# Designing a nanobody against radial spoke head 14 homolog

The target is radial spoke head 14 homolog from Ovalentaria, possibly a single domain of it: GKHAQNNHRAPSVMDPNRAPVAFGRRAVPQLFEQLQVQDPAHKVRALTSLCDLVHEPERLYQTVTGGERLQVLLQDDDAAVRSKTCELLHLVMNHSIGRK

The starting nanobody, numbered sequentially along its chain, is: QVQLVESGGGSVQAGGSLRLSCAASGQTDGIVLMGWFRQAPGKEREGVAALFTRSGITYYADSVKGRFTVSLDNAKNTVYLQMNSLKPEDTALYYCAAIVPVPPDEDNRGVSYYWGQGTQVTVSA

Here is the predicted structure of the unmutated complex.
């Protein structure tokens, strides 16, 4: 028998309100790619994952440098997208690690 | 390095208005966000309003939406905070901040904040 199983179900525990998060330095860039799709629900899930990540310095850096895309989302046609984007910006502005 | 100088604070009665100014100087090219924070006595410093410096798009904390307006004069590198319908809860030391992304390679935090010295706003009942 092989040890490498074809039926890995680890993603089955994923939160439907959040987009899957890649490991390492690709986490934030991949979430920003997902923000380019038209589906508002997909955008909200990606933004929700970003909110979870920005407590870490590398994630905060990557999120702030992608700020031009966040600017566009503040004017998105969908109210939930605008609201979640505002929530993310609250976290960036109030992040205690960036206060120094 | 970036230097920020605030002005425009003062005392007003509830319902009044004040306009704060923050002039930025030095190495301002790296600034991506400018904004206002405030700290009331005995409380943590909190974000109030911010502006993306290239597009001018603004963001506001829920507690100030509809009452405060942040704006930028690019020619003077000066951000303003127009505060209307002031409430006693708005009493605080108001700080201008500039946010610069910094690559998180060593002893860094992904961003640097540059701060002014603060300007006091006092709103009496």
């Amino acid at each position: 028998g092989k040890h490498a199983q074809n039926n890995h179900r680890a993603p089955s525990v994923m939160d439907p309100n959040r987009a899957p998060v890649a490991f390492g330095r690709r986490a934030v860039p991949q979430l920003f790619e997902q923000l380019q799709v038209q589906d508002p629900a997909h955008k909200v899930r990606a933004l929700t994952s970003l909110c979870d990540l920005v407590h870490e310095p590398e994630r905060l850096y990557q999120t702030v440098t992608g700020g031009e895309r966040l600017q566009v989302l503040l004017q998105d046609d969908d109210a939930a997208v605008r609201s979640k984007t505002c929530e993310l910006l609250h976290l960036v502005m109030n992040h205690s690690i960036g206060r120094k | 390095q970036v230097q920020l100088v605030e002005s425009g604070g003062g005392s007003v009665q509830a319902g009044g208005s004040l306009r704060l100014s923050c002039a930025a100087s030095g190495q301002t090219d790296g600034i991506v966000l400018m904004g206002w924070f405030r700290q009331a006595p005995g409380k943590e410093r909190e974000g109030v309003a911010a502006l993306f410096t290239r597009s001018g798009i603004t963001y506001y904390a829920d507690s100030v939406k509809g009452r405060f307006t942040v704006s930028l004069d690019n020619a003077k590198n000066t951000v303003y905070l127009q505060m209307n319908s002031l409430k006693p809860e708005d009493t605080a030391l108001y700080y201008c901040a500039a946010i610069v992304p910094v690559p998180p390679d060593e002893d860094n935090r992904g961003v640097s904040y540059y701060w002014g010295q603060g300007t006091q706003v006092t709103v009496s009942a």

Nothing here is measured in a lab: every structure and outcome is a computed prediction.

## Trial 1

The starting design, our first incumbent, has no reliable placement on the target, so CDR3's Arg109 has no known partner. Would mutating arginine 109 to histidine make predicted binding worse or better?

Result: Neither. The placement stays uncertain, and the incumbent stands.

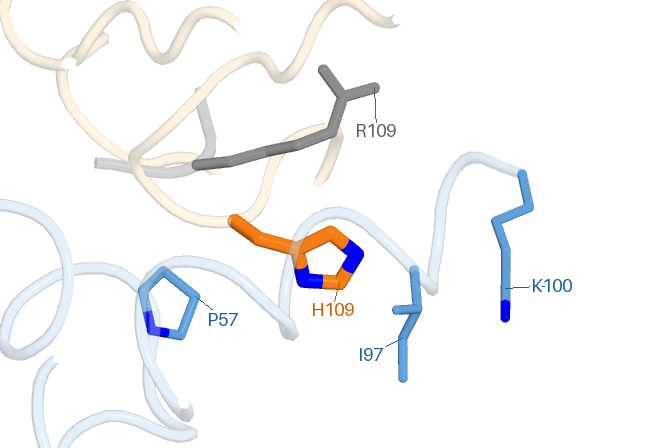
Arginine 109 to histidine near target Pro57, Ile97 and Lys100, with the old side chain gray, the new one orange and the target's residues blue. These views use one predicted model apiece and draw its polar contacts as dashes; the description keeps to bonds found in a majority of the models.

## Trial 2

Ala50, in CDR2, also has no established contact. If we mutate alanine 50 to methionine, should we expect improvement?

Result: No, expect no meaningful change. Met50 lies against target Met93, a reasonable hydrophobic pairing, but apparently not enough to help. The mutation is dropped.

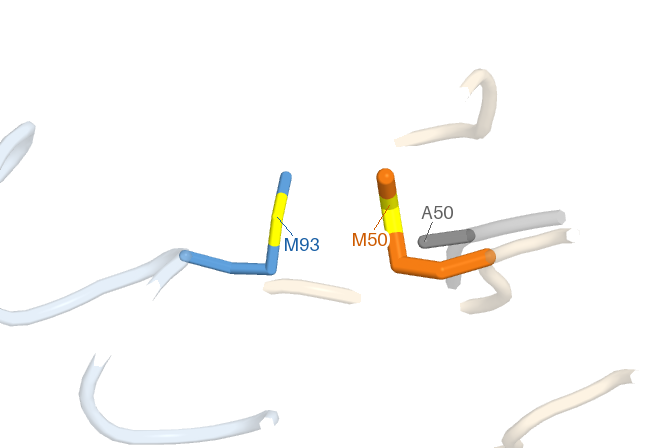
Alanine 50 to methionine, with target Met93.

## Trial 3

Next come phenylalanine 52 to glutamine in CDR2 and asparagine 108 to methionine in CDR3, neither with known contacts. Is the target held more firmly than by the incumbent?

Result: No, less firmly, the prediction says. No dependable pose emerges to explain why, and we keep the incumbent.

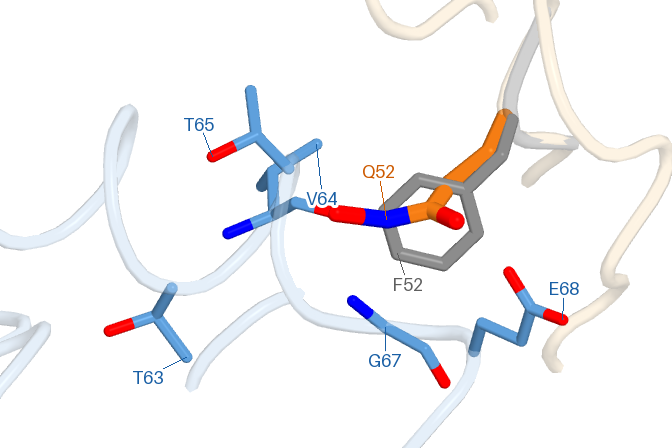
Phenylalanine 52 to glutamine near target Val64, Gly67 and Glu68, with the old binder laid onto the new pose.

## Trial 4

Take phenylalanine 52 to asparagine and isoleucine 57 to asparagine, both in the still unplaced CDR2. Is this a gain, a loss or neutral?

Result: A predicted loss, so both are discarded. Making two hydrophobic side chains polar may remove useful packing surface, but the pose is too uncertain to tell.

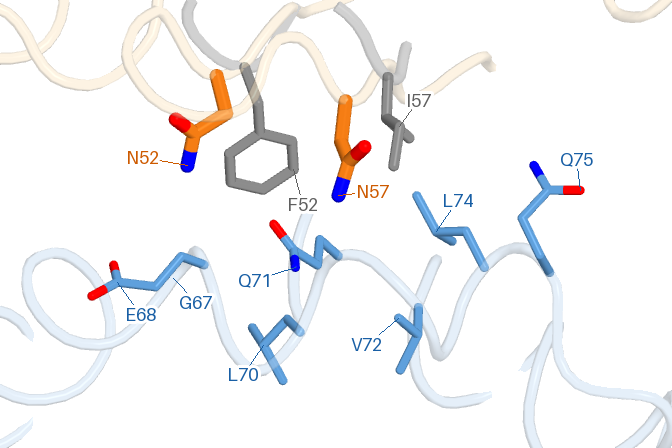
Isoleucine 57 and phenylalanine 52 to asparagine, near target Glu68, Gln71 and Leu74.

## Trial 5

Phe52 and CDR3's Pro104 have no assigned partners. How would you describe the impact of phenylalanine 52 to leucine with proline 104 to aspartate?

Result: Most likely negative for predicted binding, and neither is kept. Leucine preserves hydrophobic character, while aspartate adds charge and loop flexibility. Without a credible pose, the cause remains open.

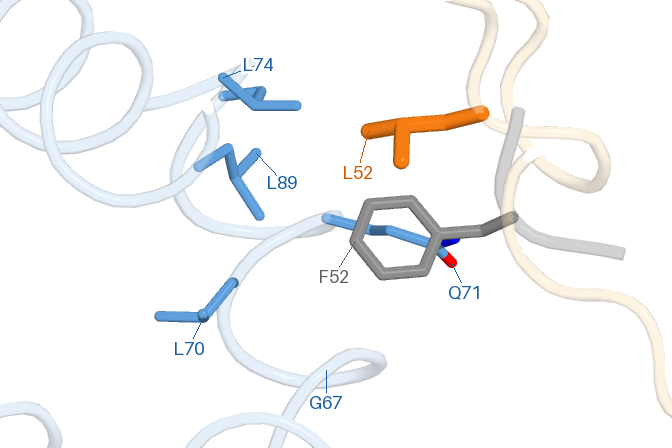
Phenylalanine 52 to leucine, near target Gly67, Gln71 and Leu89.

## Trial 6

Pro101 sits in CDR3, its contacts likewise unknown. Is there any binding benefit from proline 101 to valine?

Result: None. It is a predicted liability, and proline stays. The binder remains unplaced, but since this mutation comes alone, we can suspect that proline's ring holds the loop in a useful shape.

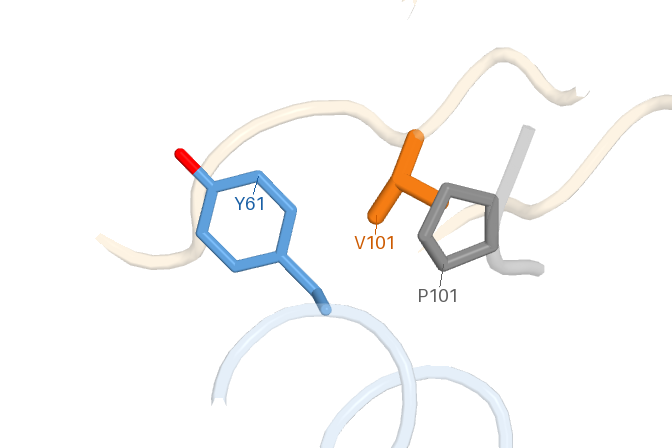
Proline 101 to valine near target Tyr61, with the old binder laid onto the new pose.

## Trial 7

Neither CDR2's Ile57 nor CDR3's Tyr113 has a defined contact. Would isoleucine 57 to glycine with tyrosine 113 to isoleucine make binding worse or better?

Result: Far better in the prediction, giving a new incumbent with a defined pose. Gly57 only grazes target Gln71, and Ile113 brushes target Ser96 and Ile97. Such light contacts suggest that shedding bulk lets the rest of the binder settle, though we cannot credit either mutation alone.

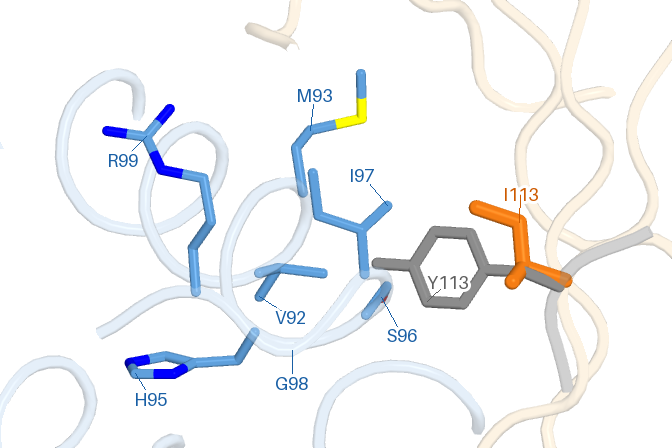
Tyrosine 113 to isoleucine, near target Ser96, Ile97 and Gly98.

## Trial 8

In CDR2, Ser55 hydrogen-bonds to target Glu68 and rests against Gln71. Tyr59 covers target Cys86, Leu89 and His90, hydrogen-bonding to the histidine. Should we expect improvement from serine 55 to aspartate with tyrosine 59 to isoleucine?

Result: No, expect a steep decline, and the incumbent stands. Asp55 bonds to target Gln71, but CDR2's hydrogen bonds to Glu68 disappear, perhaps through repulsion between the acids. Ile59 touches target Leu89 and Met93, but loses Cys86 and His90. Either change could be responsible.

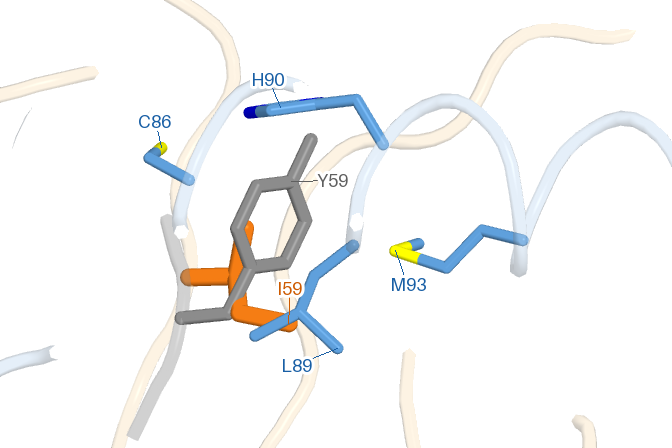
Tyrosine 59 to isoleucine, with target Cys86, Leu89, His90 and Met93.

## Trial 9

Phe52 nestles against target Gly67, Glu68 and Leu89, while CDR3's Pro103 lies on target Tyr61. Do phenylalanine 52 to tryptophan and proline 103 to valine hold the target more firmly?

Result: No, far less firmly by prediction, so both are dropped. The new residues keep the same partners, yet the pose shifts. Binder residues 53 and 54 lose their backbone hydrogen bonds to target Glu68, and binder Arg109 approaches the like-charged target Arg25. A larger ring or a looser loop may upset the fit.

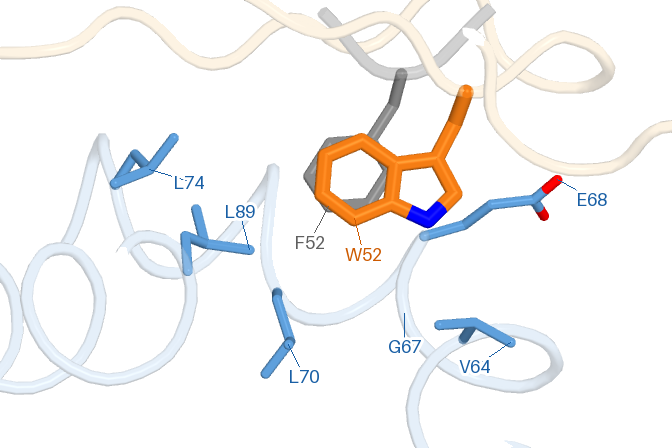
Phenylalanine 52 to tryptophan, with target Gly67, Glu68 and Leu89.

## Trial 10

CDR1's Val32 touches target Val64, and Pro104 sits against target Pro57, Glu58 and Tyr61. Would you label valine 32 to leucine with proline 104 to serine a gain, a loss or neutral?

Result: A large predicted loss, leaving the incumbent in place. The pose becomes unreliable again. Serine may sacrifice proline's rigidity and packing, or leucine may crowd its neighbors.

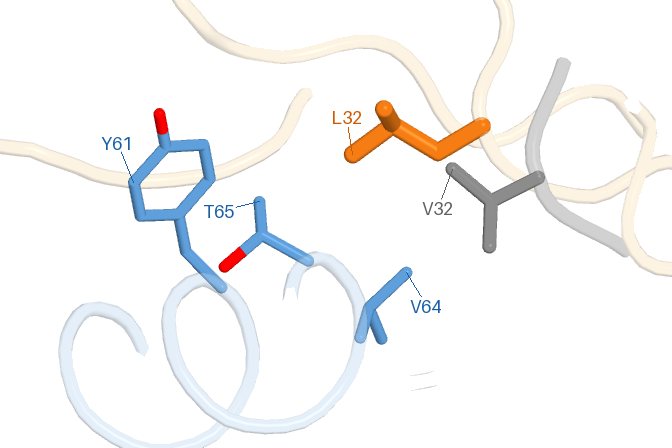
Valine 32 to leucine, near target Tyr61, Val64 and Thr65.

## Trial 11

CDR1's Ile31 has no consistent target contact, and CDR2's Thr58 just skims target Leu74. What is the impact of isoleucine 31 to glutamine with threonine 58 to glycine?

Result: Most likely positive for predicted binding, and this becomes the incumbent. Neither position gains a contact, so the benefit may be indirect. Binder Ile113 settles onto target Ser96 and Ile97, and binder Phe52 reaches target Leu70, although CDR2 gives up backbone hydrogen bonds to target Glu68.

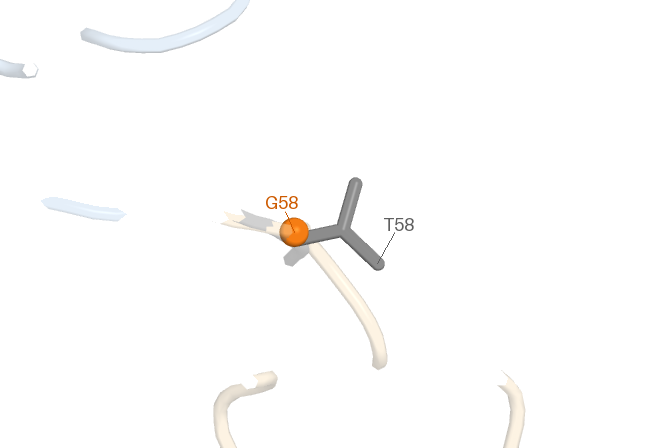
Threonine 58 to glycine, with no target residue close enough to draw.

## Trial 12

Thr53, in CDR2, makes no lasting contact with the target. Any binding benefit from threonine 53 to serine?

Result: Yes, a predicted benefit, and we carry it forward. Ser53 rests on target Glu68, and its backbone hydrogen-bonds to Gln71. Binder Gln31, Leu33 and Phe52 gain contact with target Glu68, Met93 and Val64, respectively, while some other packing lapses. Removing threonine's methyl group plausibly lets the loop sit closer.

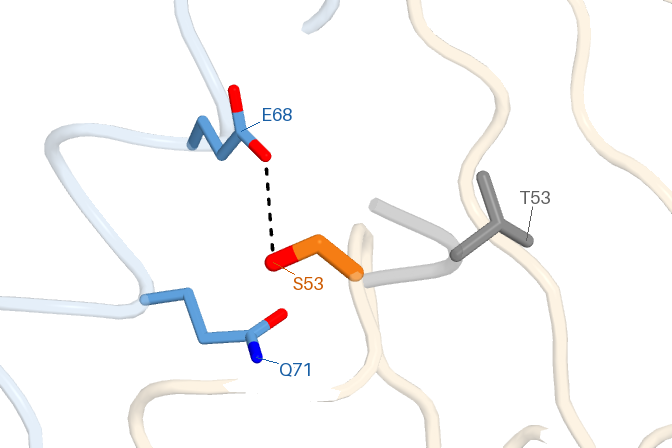
Threonine 53 to serine, with target Glu68 and Gln71.

## Trial 13

Tyr59 now spans target Cys86, Leu89, His90 and Met93, still hydrogen-bonding to His90, and Pro103 remains on target Tyr61. Would tyrosine 59 to arginine with proline 103 to leucine make binding worse or better?

Result: Far worse in the prediction, and both are rejected. No trustworthy pose remains. A charged side chain probably suits this largely hydrophobic patch poorly, but the lost proline could matter as much.

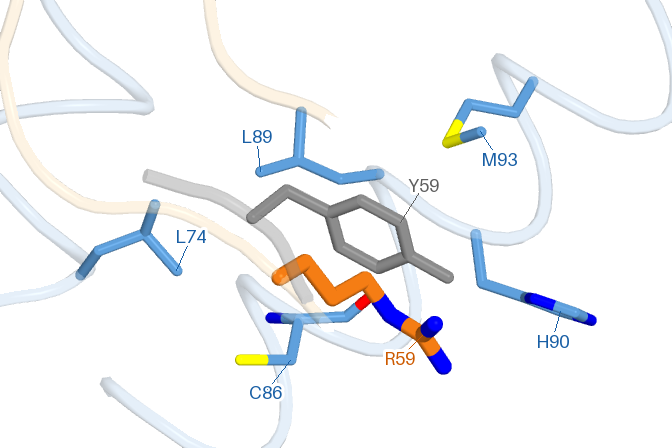
Tyrosine 59 to arginine, near target Cys86, Leu89, His90 and Met93.

## Trial 14

Ala50 touches target Met93, and its neighbor Leu51 barely reaches target Gln71. Should we expect improvement from alanine 50 to serine with leucine 51 to tyrosine?

Result: No, expect a decline, so we keep the incumbent. Ser50 retains Met93, but Tyr51 finds no steady partner. Binder Leu33 loses target Met93, Phe52 loses target Val64, and Ser55 trades its backbone bond to target Gln71 for packing. Added polarity or bulk may disturb CDR2.

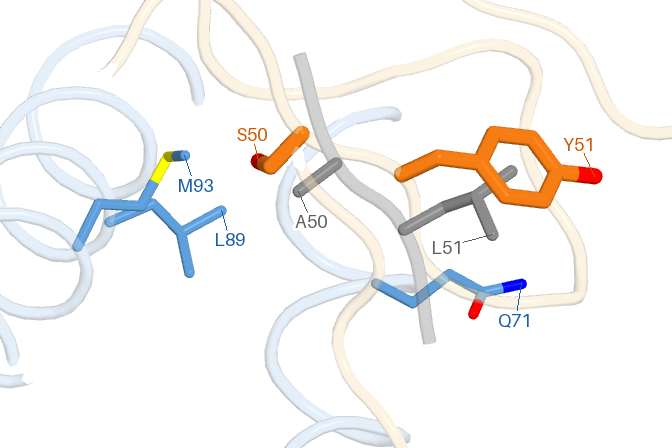
Alanine 50 to serine and leucine 51 to tyrosine, near target Gln71, Leu89 and Met93.

## Trial 15

Phe52 contacts target Val64, Gly67, Glu68, Gln71 and Leu89, with a backbone bond to Gln71. Pro103 lies on target Tyr61. Do phenylalanine 52 to arginine and proline 103 to isoleucine hold the target more firmly?

Result: No, the predicted hold is much weaker, and neither is kept. Arg52 hydrogen-bonds to the target backbone at Val64 and Thr65 but loses Gln71 and Leu89. Ile103 still touches Tyr61. The new bonds apparently cannot offset the lost aromatic packing, the lost proline, or both.

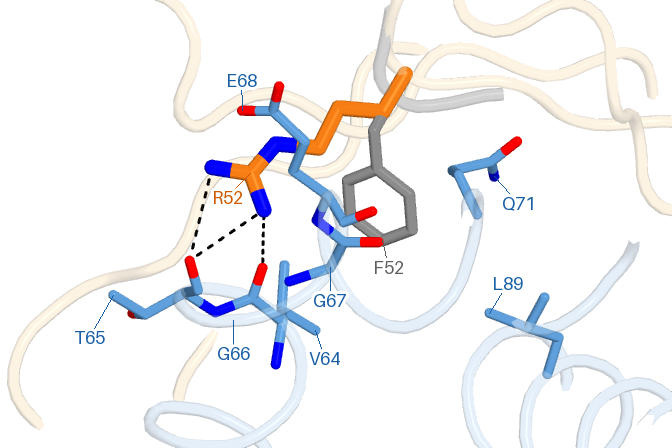
Phenylalanine 52 to arginine, with target Val64, Thr65, Gln71 and Leu89.

## Trial 16

The backbone of Gly57 hydrogen-bonds to target Gln71, and Pro103 again meets target Tyr61. Is glycine 57 to aspartate with proline 103 to phenylalanine a gain, a loss or neutral?

Result: A large predicted loss, and the incumbent stays. Asp57 keeps its backbone bond and adds a hydrogen bond to target Gln75, while Phe103 stays on Tyr61. However, framework residues Glu44 and Arg45 lose contact with target Arg99. Local gains may come at the expense of the overall fit.

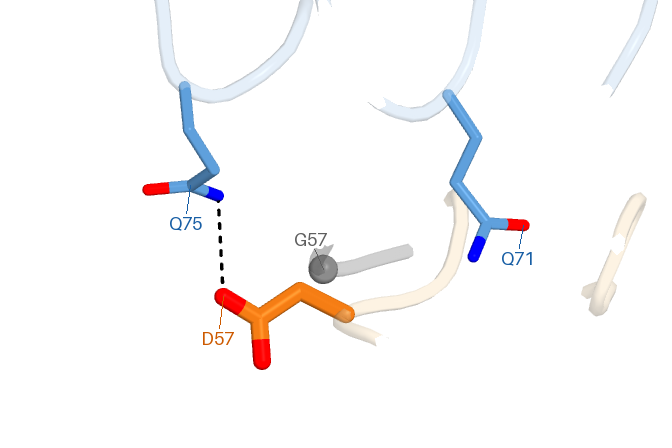
Glycine 57 to aspartate, with target Gln71 and Gln75.

## Trial 17

Gly58 lies at the edge of contact with target Leu74. How would you describe the impact of glycine 58 to aspartate?

Result: Most likely negative for predicted binding, so glycine stays. Asp58 also only grazes Leu74. Binder Arg54 gains a backbone bond to target Glu68, but binder Gln31, Leu33 and Glu44 lose their packing on target Glu68, Met93 and Arg99. Glycine's small size or flexibility probably helps position the loop.

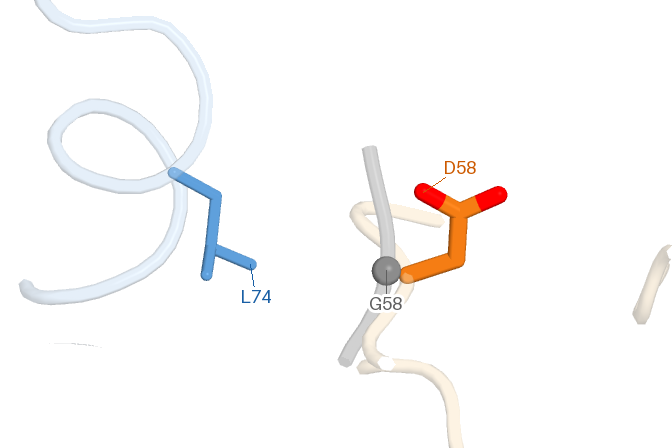
Glycine 58 to aspartate, with target Leu74.

## Trial 18

Ser55 makes a backbone hydrogen bond to target Gln71, and Gly56 lightly touches target Gln71 and Gln75. Any binding benefit from serine 55 to asparagine with glycine 56 to tyrosine?

Result: No predicted benefit and no harm, so the incumbent stands. Asn55 loses the bond to Gln71 while Tyr56's backbone gains one, which may amount to an even exchange.

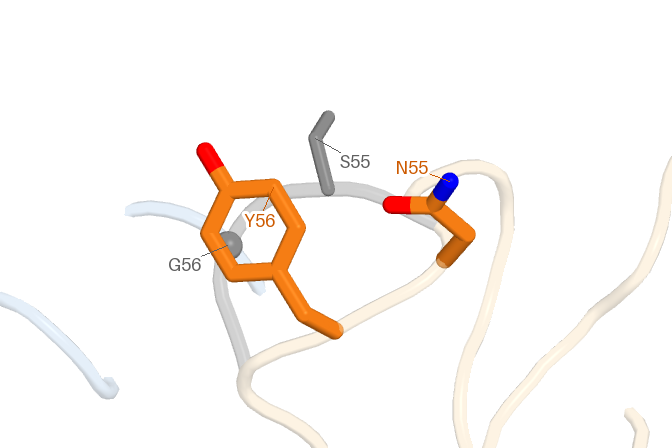
Glycine 56 to tyrosine and serine 55 to asparagine, with the old binder laid onto the new pose and no target residue close enough to draw.

## What the target wants

The best design comes from trial 12, with a confident modelled interface and far better predicted binding than the start. It carries isoleucine 31 to glutamine, threonine 53 to serine, isoleucine 57 to glycine, threonine 58 to glycine and tyrosine 113 to isoleucine.

Its sequence is: QVQLVESGGGSVQAGGSLRLSCAASGQTDGQVLMGWFRQAPGKEREGVAALFSRSGGGYYADSVKGRFTVSLDNAKNTVYLQMNSLKPEDTALYYCAAIVPVPPDEDNRGVSIYWGQGTQVTVSA

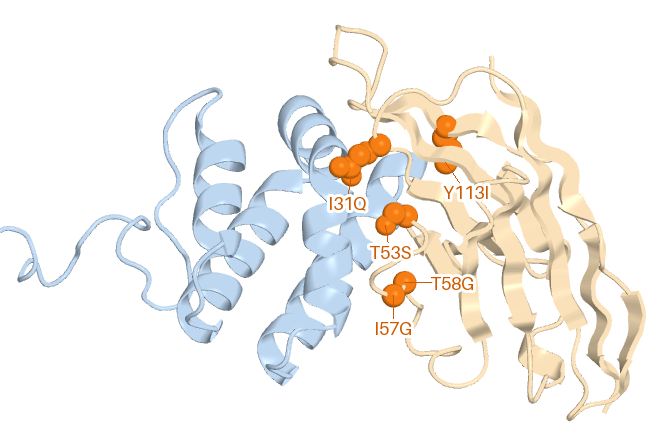
The whole final complex, with the target pale blue, the binder pale orange and the side chains that differ from the start as orange spheres.

The predictions favor a compact CDR2, with serine at 53 and glycine at 57 and 58, whose backbone hydrogen-bonds to target Gln71. They favor Phe52 between target Val64, Gly67 and Leu89, and Tyr59 across target Cys86, Leu89, His90 and Met93. Nearby, binder Gln31 bonds to the target backbone at Gly67 and Glu68.

In CDR3, they favor prolines at 101, 103 and 104 around target Tyr61. Hydrophobic binder residues supply further packing: Leu33, Phe37 and Ala50 on target Met93, and Phe37, Ile113 and Trp115 on target Ile97. Framework Glu44 forms a salt bridge with target Arg99.

The predictions argue against replacing those prolines or Phe52 and Tyr59, and against aspartate at 55, 57 or 58. Of these warnings, only those for positions 101 and 58 rest on single mutations, so the others are less certain.